# Editing a minibinder against an excisionase family protein

The target is an excisionase family DNA binding protein from Oligosphaera ethanolica.

Target sequence: MEVKGTSPRIIEAATGLLQPLAPELTAQNLVEALRQYEPGQRKQYMTRAEAAARMRISLVTLHRLINDGKVKSVRVTPKAVRIDAASVEALLSGNATGNEGRAE

Starting binder: SPPFRLTPELRDLMDEAIEAGPEEATRELDRSRLSRRERRIFRRLRRLVSSSGDREARMLFALAYALIRQAQ

The two are predicted to dock like this:
Amino acid sequence: MEVKGTSPRIIEAATGLLQPLAPELTAQNLVEALRQYEPGQRKQYMTRAEAAARMRISLVTLHRLINDGKVKSVRVTPKAVRIDAASVEALLSGNATGNEGRAE
Amino acid sequence: SPPFRLTPELRDLMDEAIEAGPEEATRELDRSRLSRRERRIFRRLRRLVSSSGDREARMLFALAYALIRQAQ
């Protein structure tokens, strides 16, 4: 299995630069970590209007949920705020992850 | 010493960096009082990966961000 798009040279250089922060890092486990990391591609985004409609709440109530940390929002651009679909689904299935006091 | 692994906490921080983009993530780190060494490492890594421009390069940048954030 090869690392697509990133040269071995860049991997080696990055390993060396990061080692003071993570002394156990090697080029091999760095490649493994990058392969295991799936940025946002399984995350589904929706607009604020879509999230409010899905939860059957007002935008004002949605803002409160975001401020309370119960719904996750993401700023893609200054004009484009997206809502993390997994946080919405957690609320719809009844407090599965809306724990304000626990982050583990 | 345990081998390096991508913990859930590091993944969350990497997600932050990816979604914010490199300029916004850099501003977040600047607000967080980096040591001189951390700031130099981050800038060197950012320069290294911007010459590449690919997706994995962006993930390397995000990992650097996450490691620094986790140490704080």

All structures and binding effects here are computed predictions, not experimental measurements.

## Candidate 1: E56M/M59R

With E56M/M59R, predicted affinity increases. In the binder's fourth helix, E56 lay against target V3, K4 and T6, whereas M56 meets T6 and the hydrophobic L34. R59 loses methionine's contact with target P39 but still rests on L34 and Y37, and hydrogen-bonds to their backbone. Binder L63 also reaches target L34. Either edit could be responsible, and both enter the baseline, the best design so far.

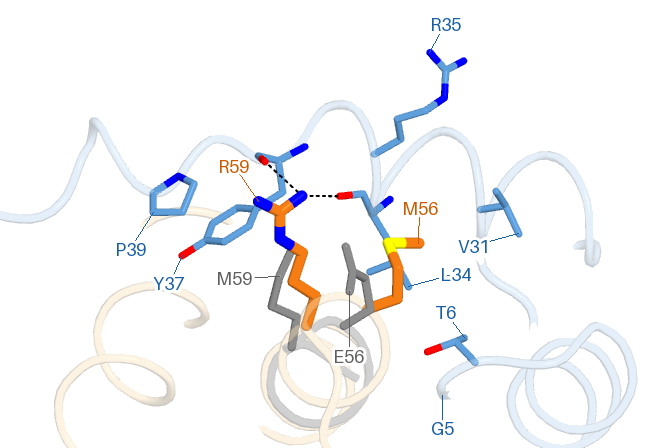
E56M and M59R near target T6, L34 and Y37, with old side chains gray, new ones orange and target residues blue. Only one of the repeated predictions is pictured each time, with dashes for its possible hydrogen bonds; the text counts only contacts that most of the models share.

## Candidate 2: F4K/E38F/D54N

F4K/E38F/D54N is far less likely to bind, by the model, and is dropped. F4, in the binder's opening loop, covered target A22, E24, L25 and A33; lysine finds no lasting partner. N54 gives up aspartate's hydrogen bond to target T6 and its contact with G5. F38 settles against target L21, but that probably cannot offset the losses in both loops.

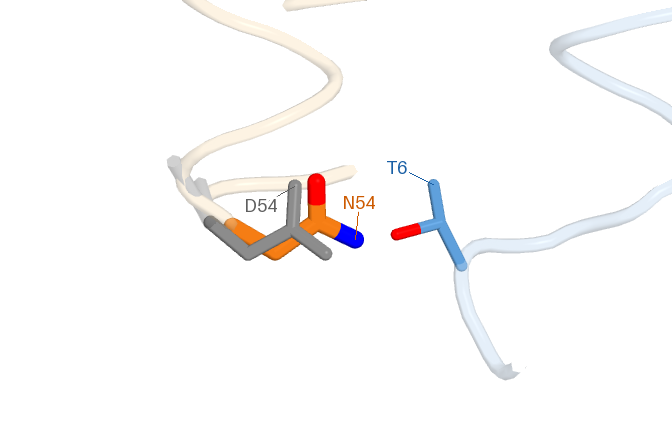
D54N beside target T6, with the old binder superposed on the new pose.

## Candidate 3: M14Y

M14Y is predicted to bind more weakly, so methionine stays. The tyrosine, in the first helix, keeps contact with target Y37 and adds L34. However, binder I18 and R59 both lose Y37, including R59's hydrogen bond to it. The rigid ring seems to displace useful neighbors.

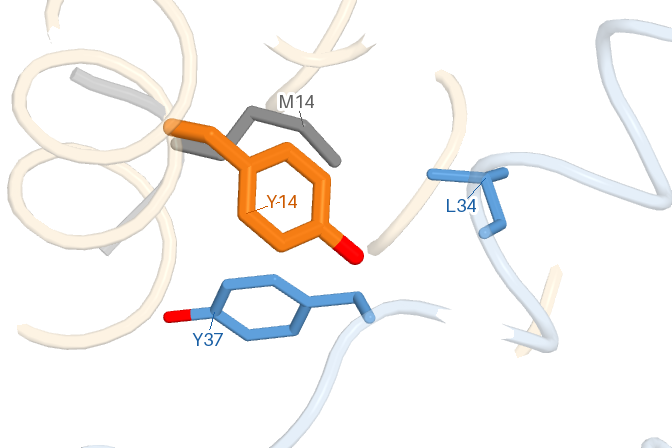
M14Y near target L34 and Y37, with the old binder superposed.

## Candidate 4: E19S

E19S is predicted to be harmless but no help, and is not kept. Neither glutamate nor serine at this first-helix position engages the target steadily, so there is little to lose.

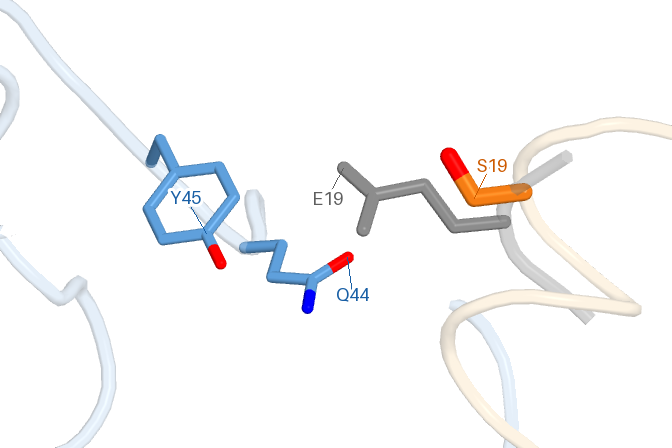
E19S with target Q44 and Y45.

## Candidate 5: R37A/L48I/L60Q

R37A/L48I/L60Q is inferior by the score and is discarded. In the binder's third helix, A37 no longer reaches target P20, and I48 holds I10 but releases A13 and A14. Q60 retains target L34 while losing A14 and L30. A polar amide plausibly suits this hydrophobic patch poorly, though the three effects cannot be separated.

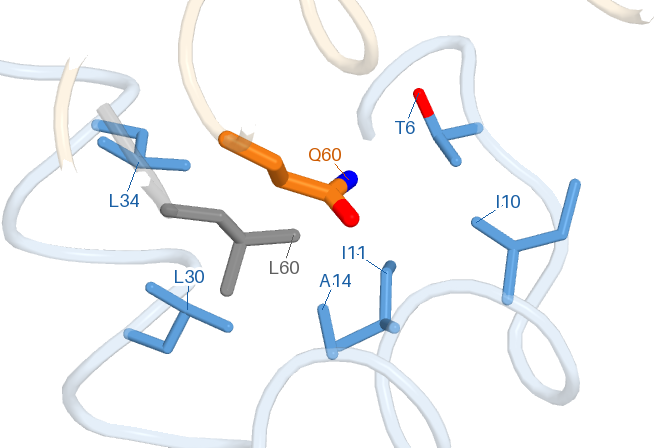
L60Q among target A14, L30 and L34.

## Candidate 6: A57N

Predicted affinity holds level with A57N, and the baseline stands. Alanine, in the fourth helix, only grazed target T6; asparagine hydrogen-bonds to it through both backbone and side chain. Binder I68 meanwhile leaves target L21. New polar bonds may do little more than repay the cost of shedding water.

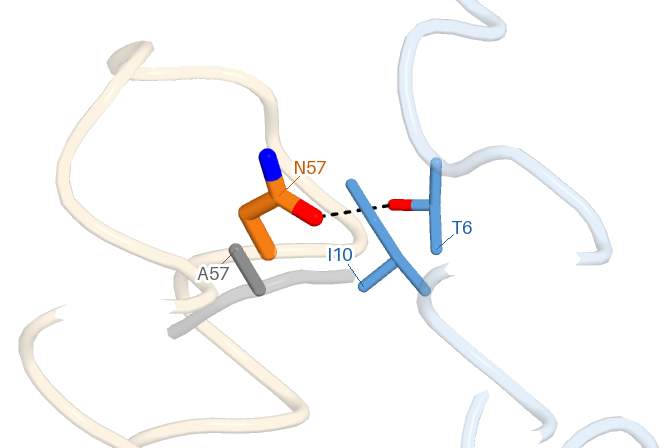
A57N near target T6 and I10.

## Candidate 7: L6K/R59I

L6K/R59I is predicted to be very harmful and is rejected. The model cannot place this binder reliably, so its contacts cannot be read. In the baseline, both L6 and R59 lean on target Y37. Putting a charge at position 6 while removing arginine's hydrogen-bonding group may undermine that region from two sides.

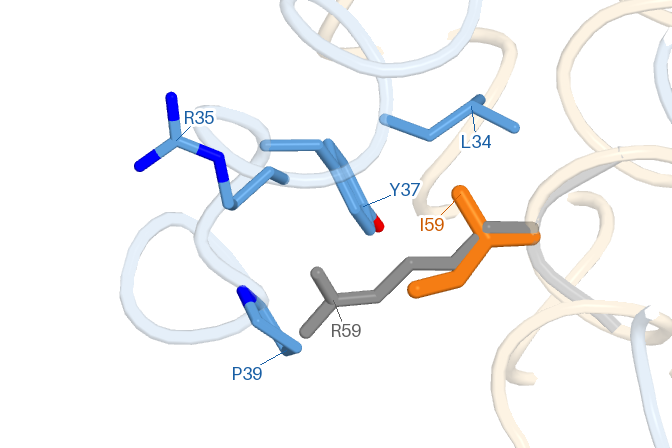
R59I near target L34 and Y37, with the variant laid onto the earlier pose.

## Candidate 8: E19D/R44K

E19D/R44K is about as likely to bind as the baseline, by the model, and is not adopted. D19 forms a salt bridge with target R42 that glutamate lacked, and K44 lies on target L17 as arginine did. Binder I68 loses target L21. The salt bridge is probably too exposed to be worth much.

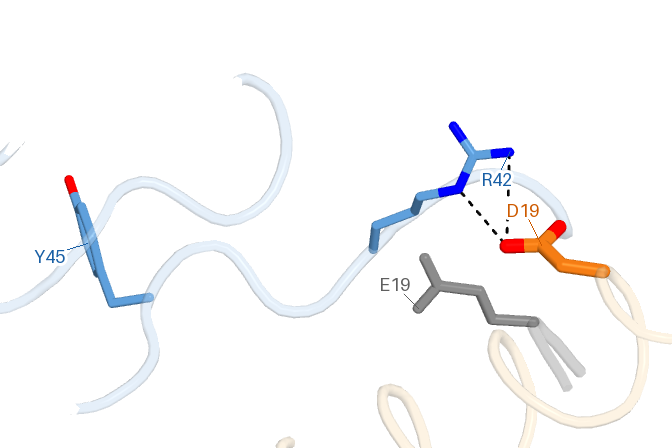
E19D with target R42 and Y45.

## Candidate 9: L60I

L60I is predicted to bind more tightly and becomes the baseline. Leucine touched target A14, L30 and L34, yet isoleucine keeps only A14, while binder D12 gains a salt bridge to target R42. The branched side chain may seat the fourth helix a little differently, but the contacts do not clearly explain the gain.

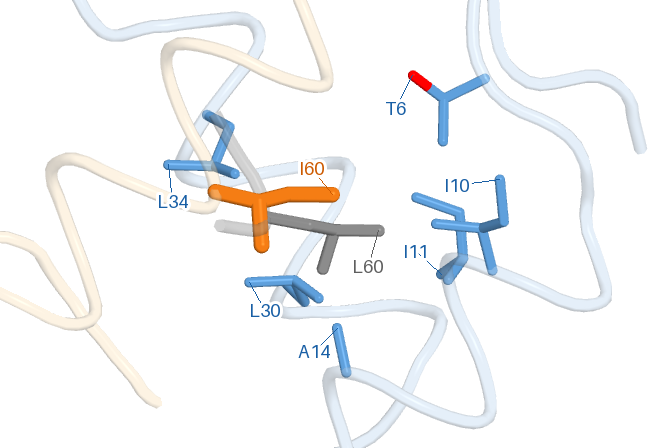
L60I among target A14, L30 and L34.

## Candidate 10: L10Q/L29I/L34V

L10Q/L29I/L34V is superior by the score, and all three edits carry forward. None of these binder positions holds a steady target contact before or after. Elsewhere, the backbone of binder P2 hydrogen-bonds to target N29 and I60 reaches target L34, while L6 leaves target A33 and L67 leaves L18. The benefit is presumably indirect, through the binder's own packing.

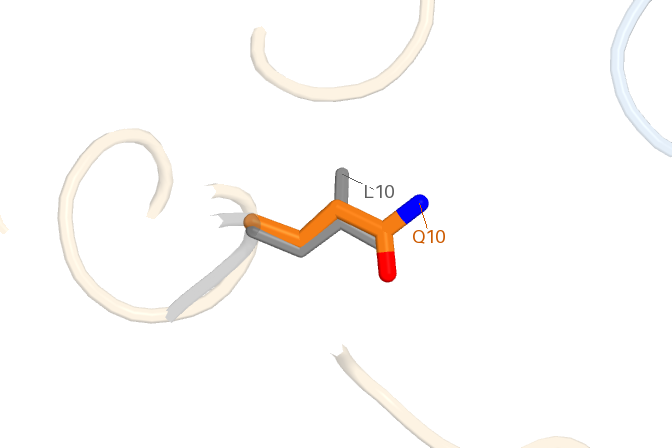
L10Q with the old binder superposed and no target residue near enough to draw.

## Candidate 11: E38R/L63K

With E38R/L63K, predicted affinity decreases sharply, and neither edit is kept. R38 lies against target L21, which glutamate only brushed. K63 still meets target L34, but brings a charge to a hydrophobic surface, a likely penalty. The binder's opening loop also loosens: P2 loses its bond to target N29, and F4 loses A22 and E24.

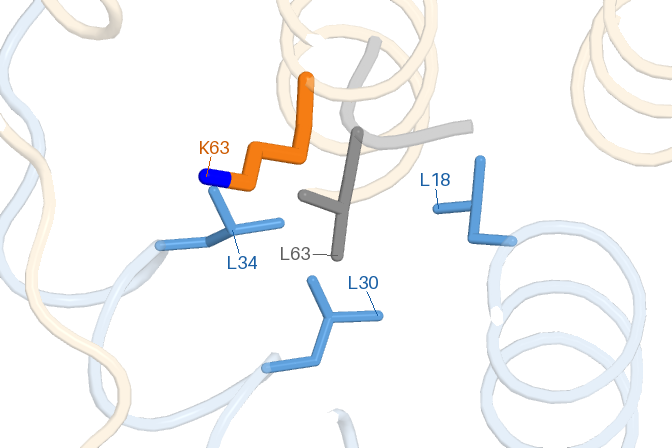
L63K near target L18, L30 and L34.

## Candidate 12: L6M/L63F

L6M/L63F is predicted to be neutral, leaving the baseline in place. M6 trades target Y37 for A33 and L34. F63 extends from target L34 onto L18, L25 and L30, while binder F4 loses target A33. There appears to be room for a larger hydrophobe at 63, though this pair gains nothing overall.

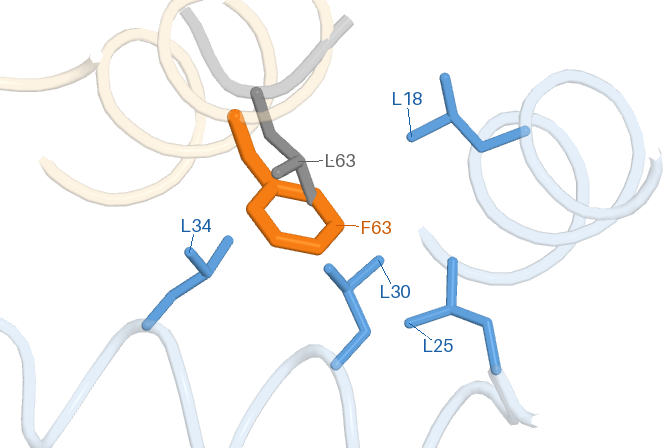
F63, from the L63F edit, among target L18, L25, L30 and L34.

## Candidate 13: S1T/D15N/R59I

S1T/D15N/R59I is predicted to bind much more weakly and is set aside. T1 loses only faint contacts, and N15 preserves aspartate's hydrogen bonds to target Y37 and G40. I59 still touches target L34 and Y37, but its side chain cannot bond to their backbone. Binder I18, A57 and L63 lose contacts too. R59I, shared with candidate 7, is the main suspect, although neither candidate isolates it.

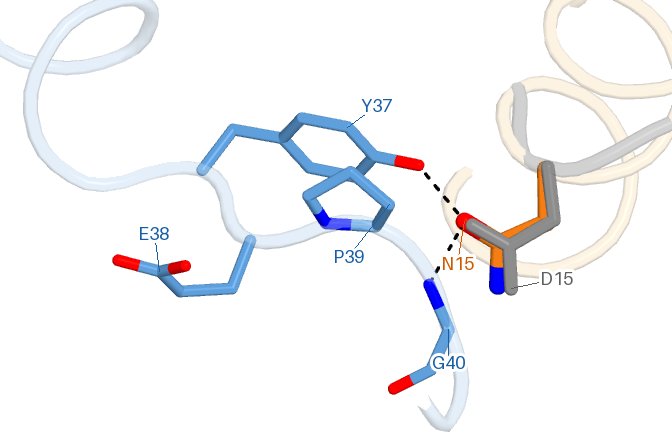
D15N near target Y37 and G40, with the old binder superposed.

## Candidate 14: R37M

R37M leaves predicted affinity essentially unchanged and is not retained. Arginine skimmed target P20, and methionine skims P20 and L21, while binder I18 slips off target Y37. Position 37 seems too peripheral for its charge to matter much.

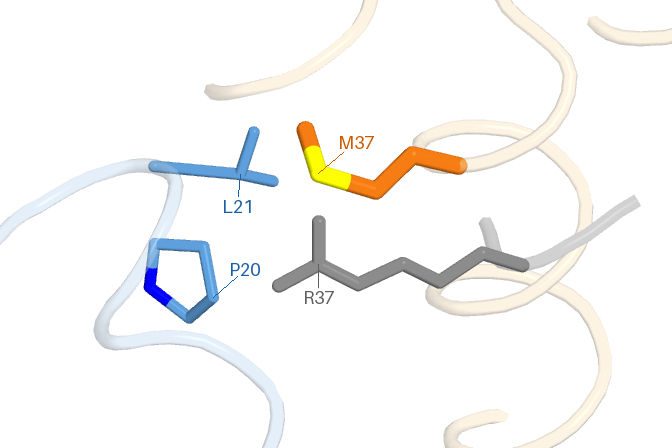
R37M beside target P20 and L21.

## Candidate 15: E38D

E38D ties with the baseline by the score, so glutamate remains. Both acids make only glancing contact with target L21, and binder I18 again loses target Y37. Shortening so marginal a side chain apparently costs little.

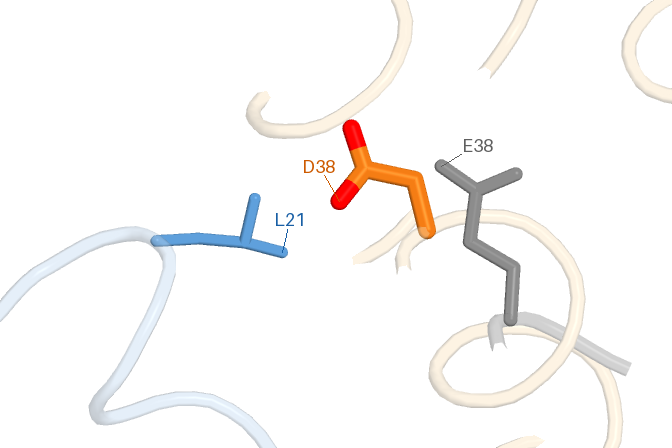
E38D beside target L21.

## Candidate 16: F4Y/E38W

The model finds F4Y/E38W neither more nor less likely to bind, and it is passed over. Y4 keeps most of phenylalanine's footprint, losing target A33 but adding a backbone hydrogen bond with N29. W38 covers target P20 and L21, and binder P3 gains contacts. These gains may be canceled as binder L6 and I18 leave target Y37 and P2 loses its bond to N29.

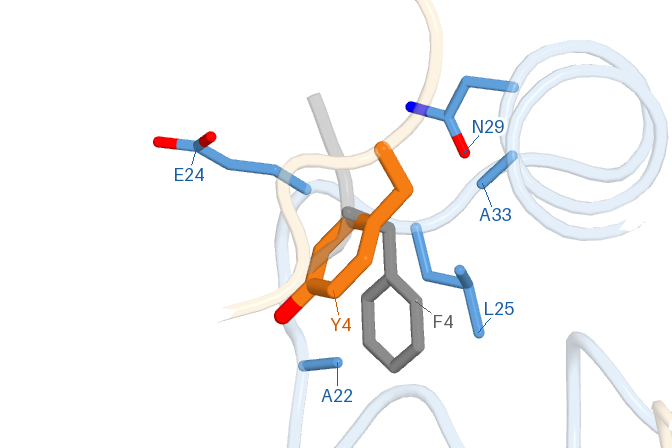
F4Y near target A22, E24, L25 and N29.

## Candidate 17: L48V

L48V is predicted to be harmless, with no benefit to carry forward. Valine keeps target I10 and exchanges A13 and A14 for L17, while binder R11 picks up target Y37. This stretch of target helix seems to accept a smaller aliphatic side chain.

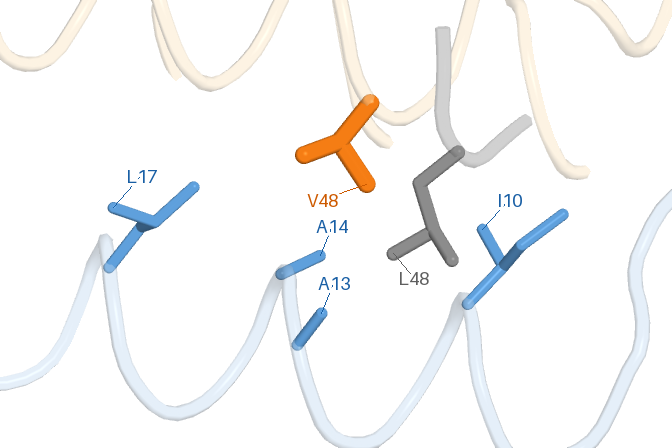
L48V along target I10, A13, A14 and L17.

## Candidate 18: A57T/R59W

Predicted affinity decreases with A57T/R59W, and the baseline is retained. T57 loses the backbone hydrogen bond to target T6 that A57 makes in the current baseline, and binder D54 loses its bond to T6's backbone. W59 covers target L34, Y37 and P39 without arginine's hydrogen bonds. Broader packing apparently does not replace the polar contacts lost at these two sites.

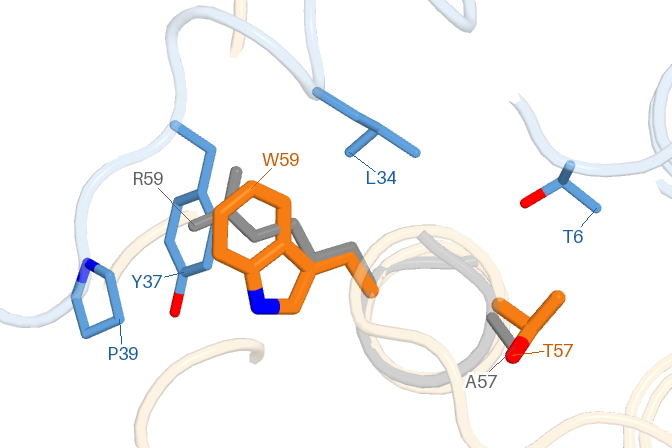
A57T and R59W near target T6, L34, Y37 and P39, with the old binder superposed.

## Candidate 19: F4L/M14F

F4L/M14F is far inferior by the score and is dropped. Leucine keeps only target N29 from F4's broad footprint. F14 still touches target Y37, but binder I18 loses it, and D15 loses its own backbone bond to Y37 and its bond to G40. As with M14Y, a ring at 14 seems to disturb its neighbors, though either edit could dominate.

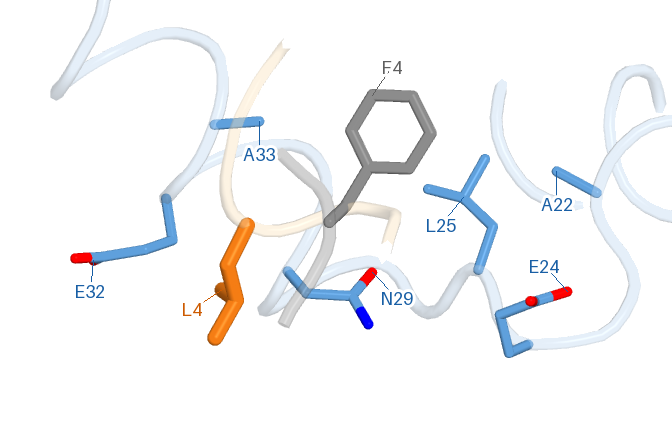
F4L near target A22, E24, L25, N29 and A33.

## What this target wants from a binder

The best design is candidate 10, carrying L10Q/L29I/L34V/E56M/M59R/L60I. It is predicted to bind far more tightly than the start, with a confidently modelled interface.

Final binder: SPPFRLTPEQRDLMDEAIEAGPEEATREIDRSRVSRRERRIFRRLRRLVSSSGDRMARRIFALAYALIRQAQ

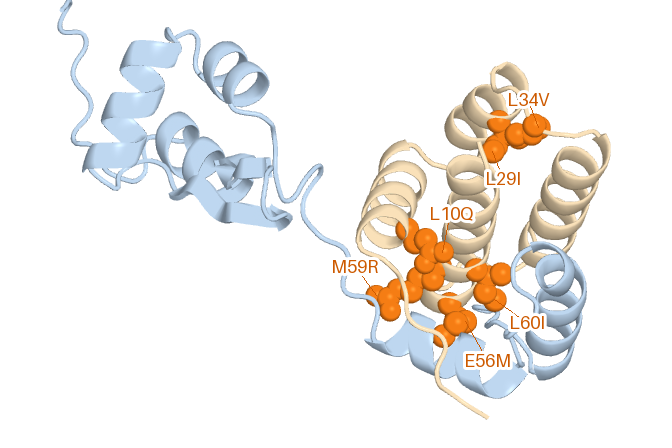
The final complex, with the target pale blue, the binder pale orange and side chains changed from the start as orange spheres.

The predictions favor hydrophobic side chains along the target's helices. Binder I41, L45, L48, L67 and I68 cover the stretch from target I10 to A22, while M56, I60 and L63 gather on target L34. Isoleucine is preferred to leucine at 60, and valine is tolerated at 48. The opening loop appears to need an aromatic residue at 4, spread across target A22, E24, L25 and N29.

Around target Y37, the model favors flexible methionine at binder position 14, flanked by L6, I18 and the hydrogen-bonding D15, with arginine at 59 bonding to the target's backbone. Binder D54 and the backbone of A57 hold target T6.

The predictions argue against rings at 14 and, less certainly because the edits came in groups, against losing the ring at 4, replacing R59 with a hydrophobe, or putting polar or charged side chains at 6, 60 or 63. Extra contacts from binder positions 19, 37 and 38 bring no evident predicted gain, whereas edits away from the interface can still help.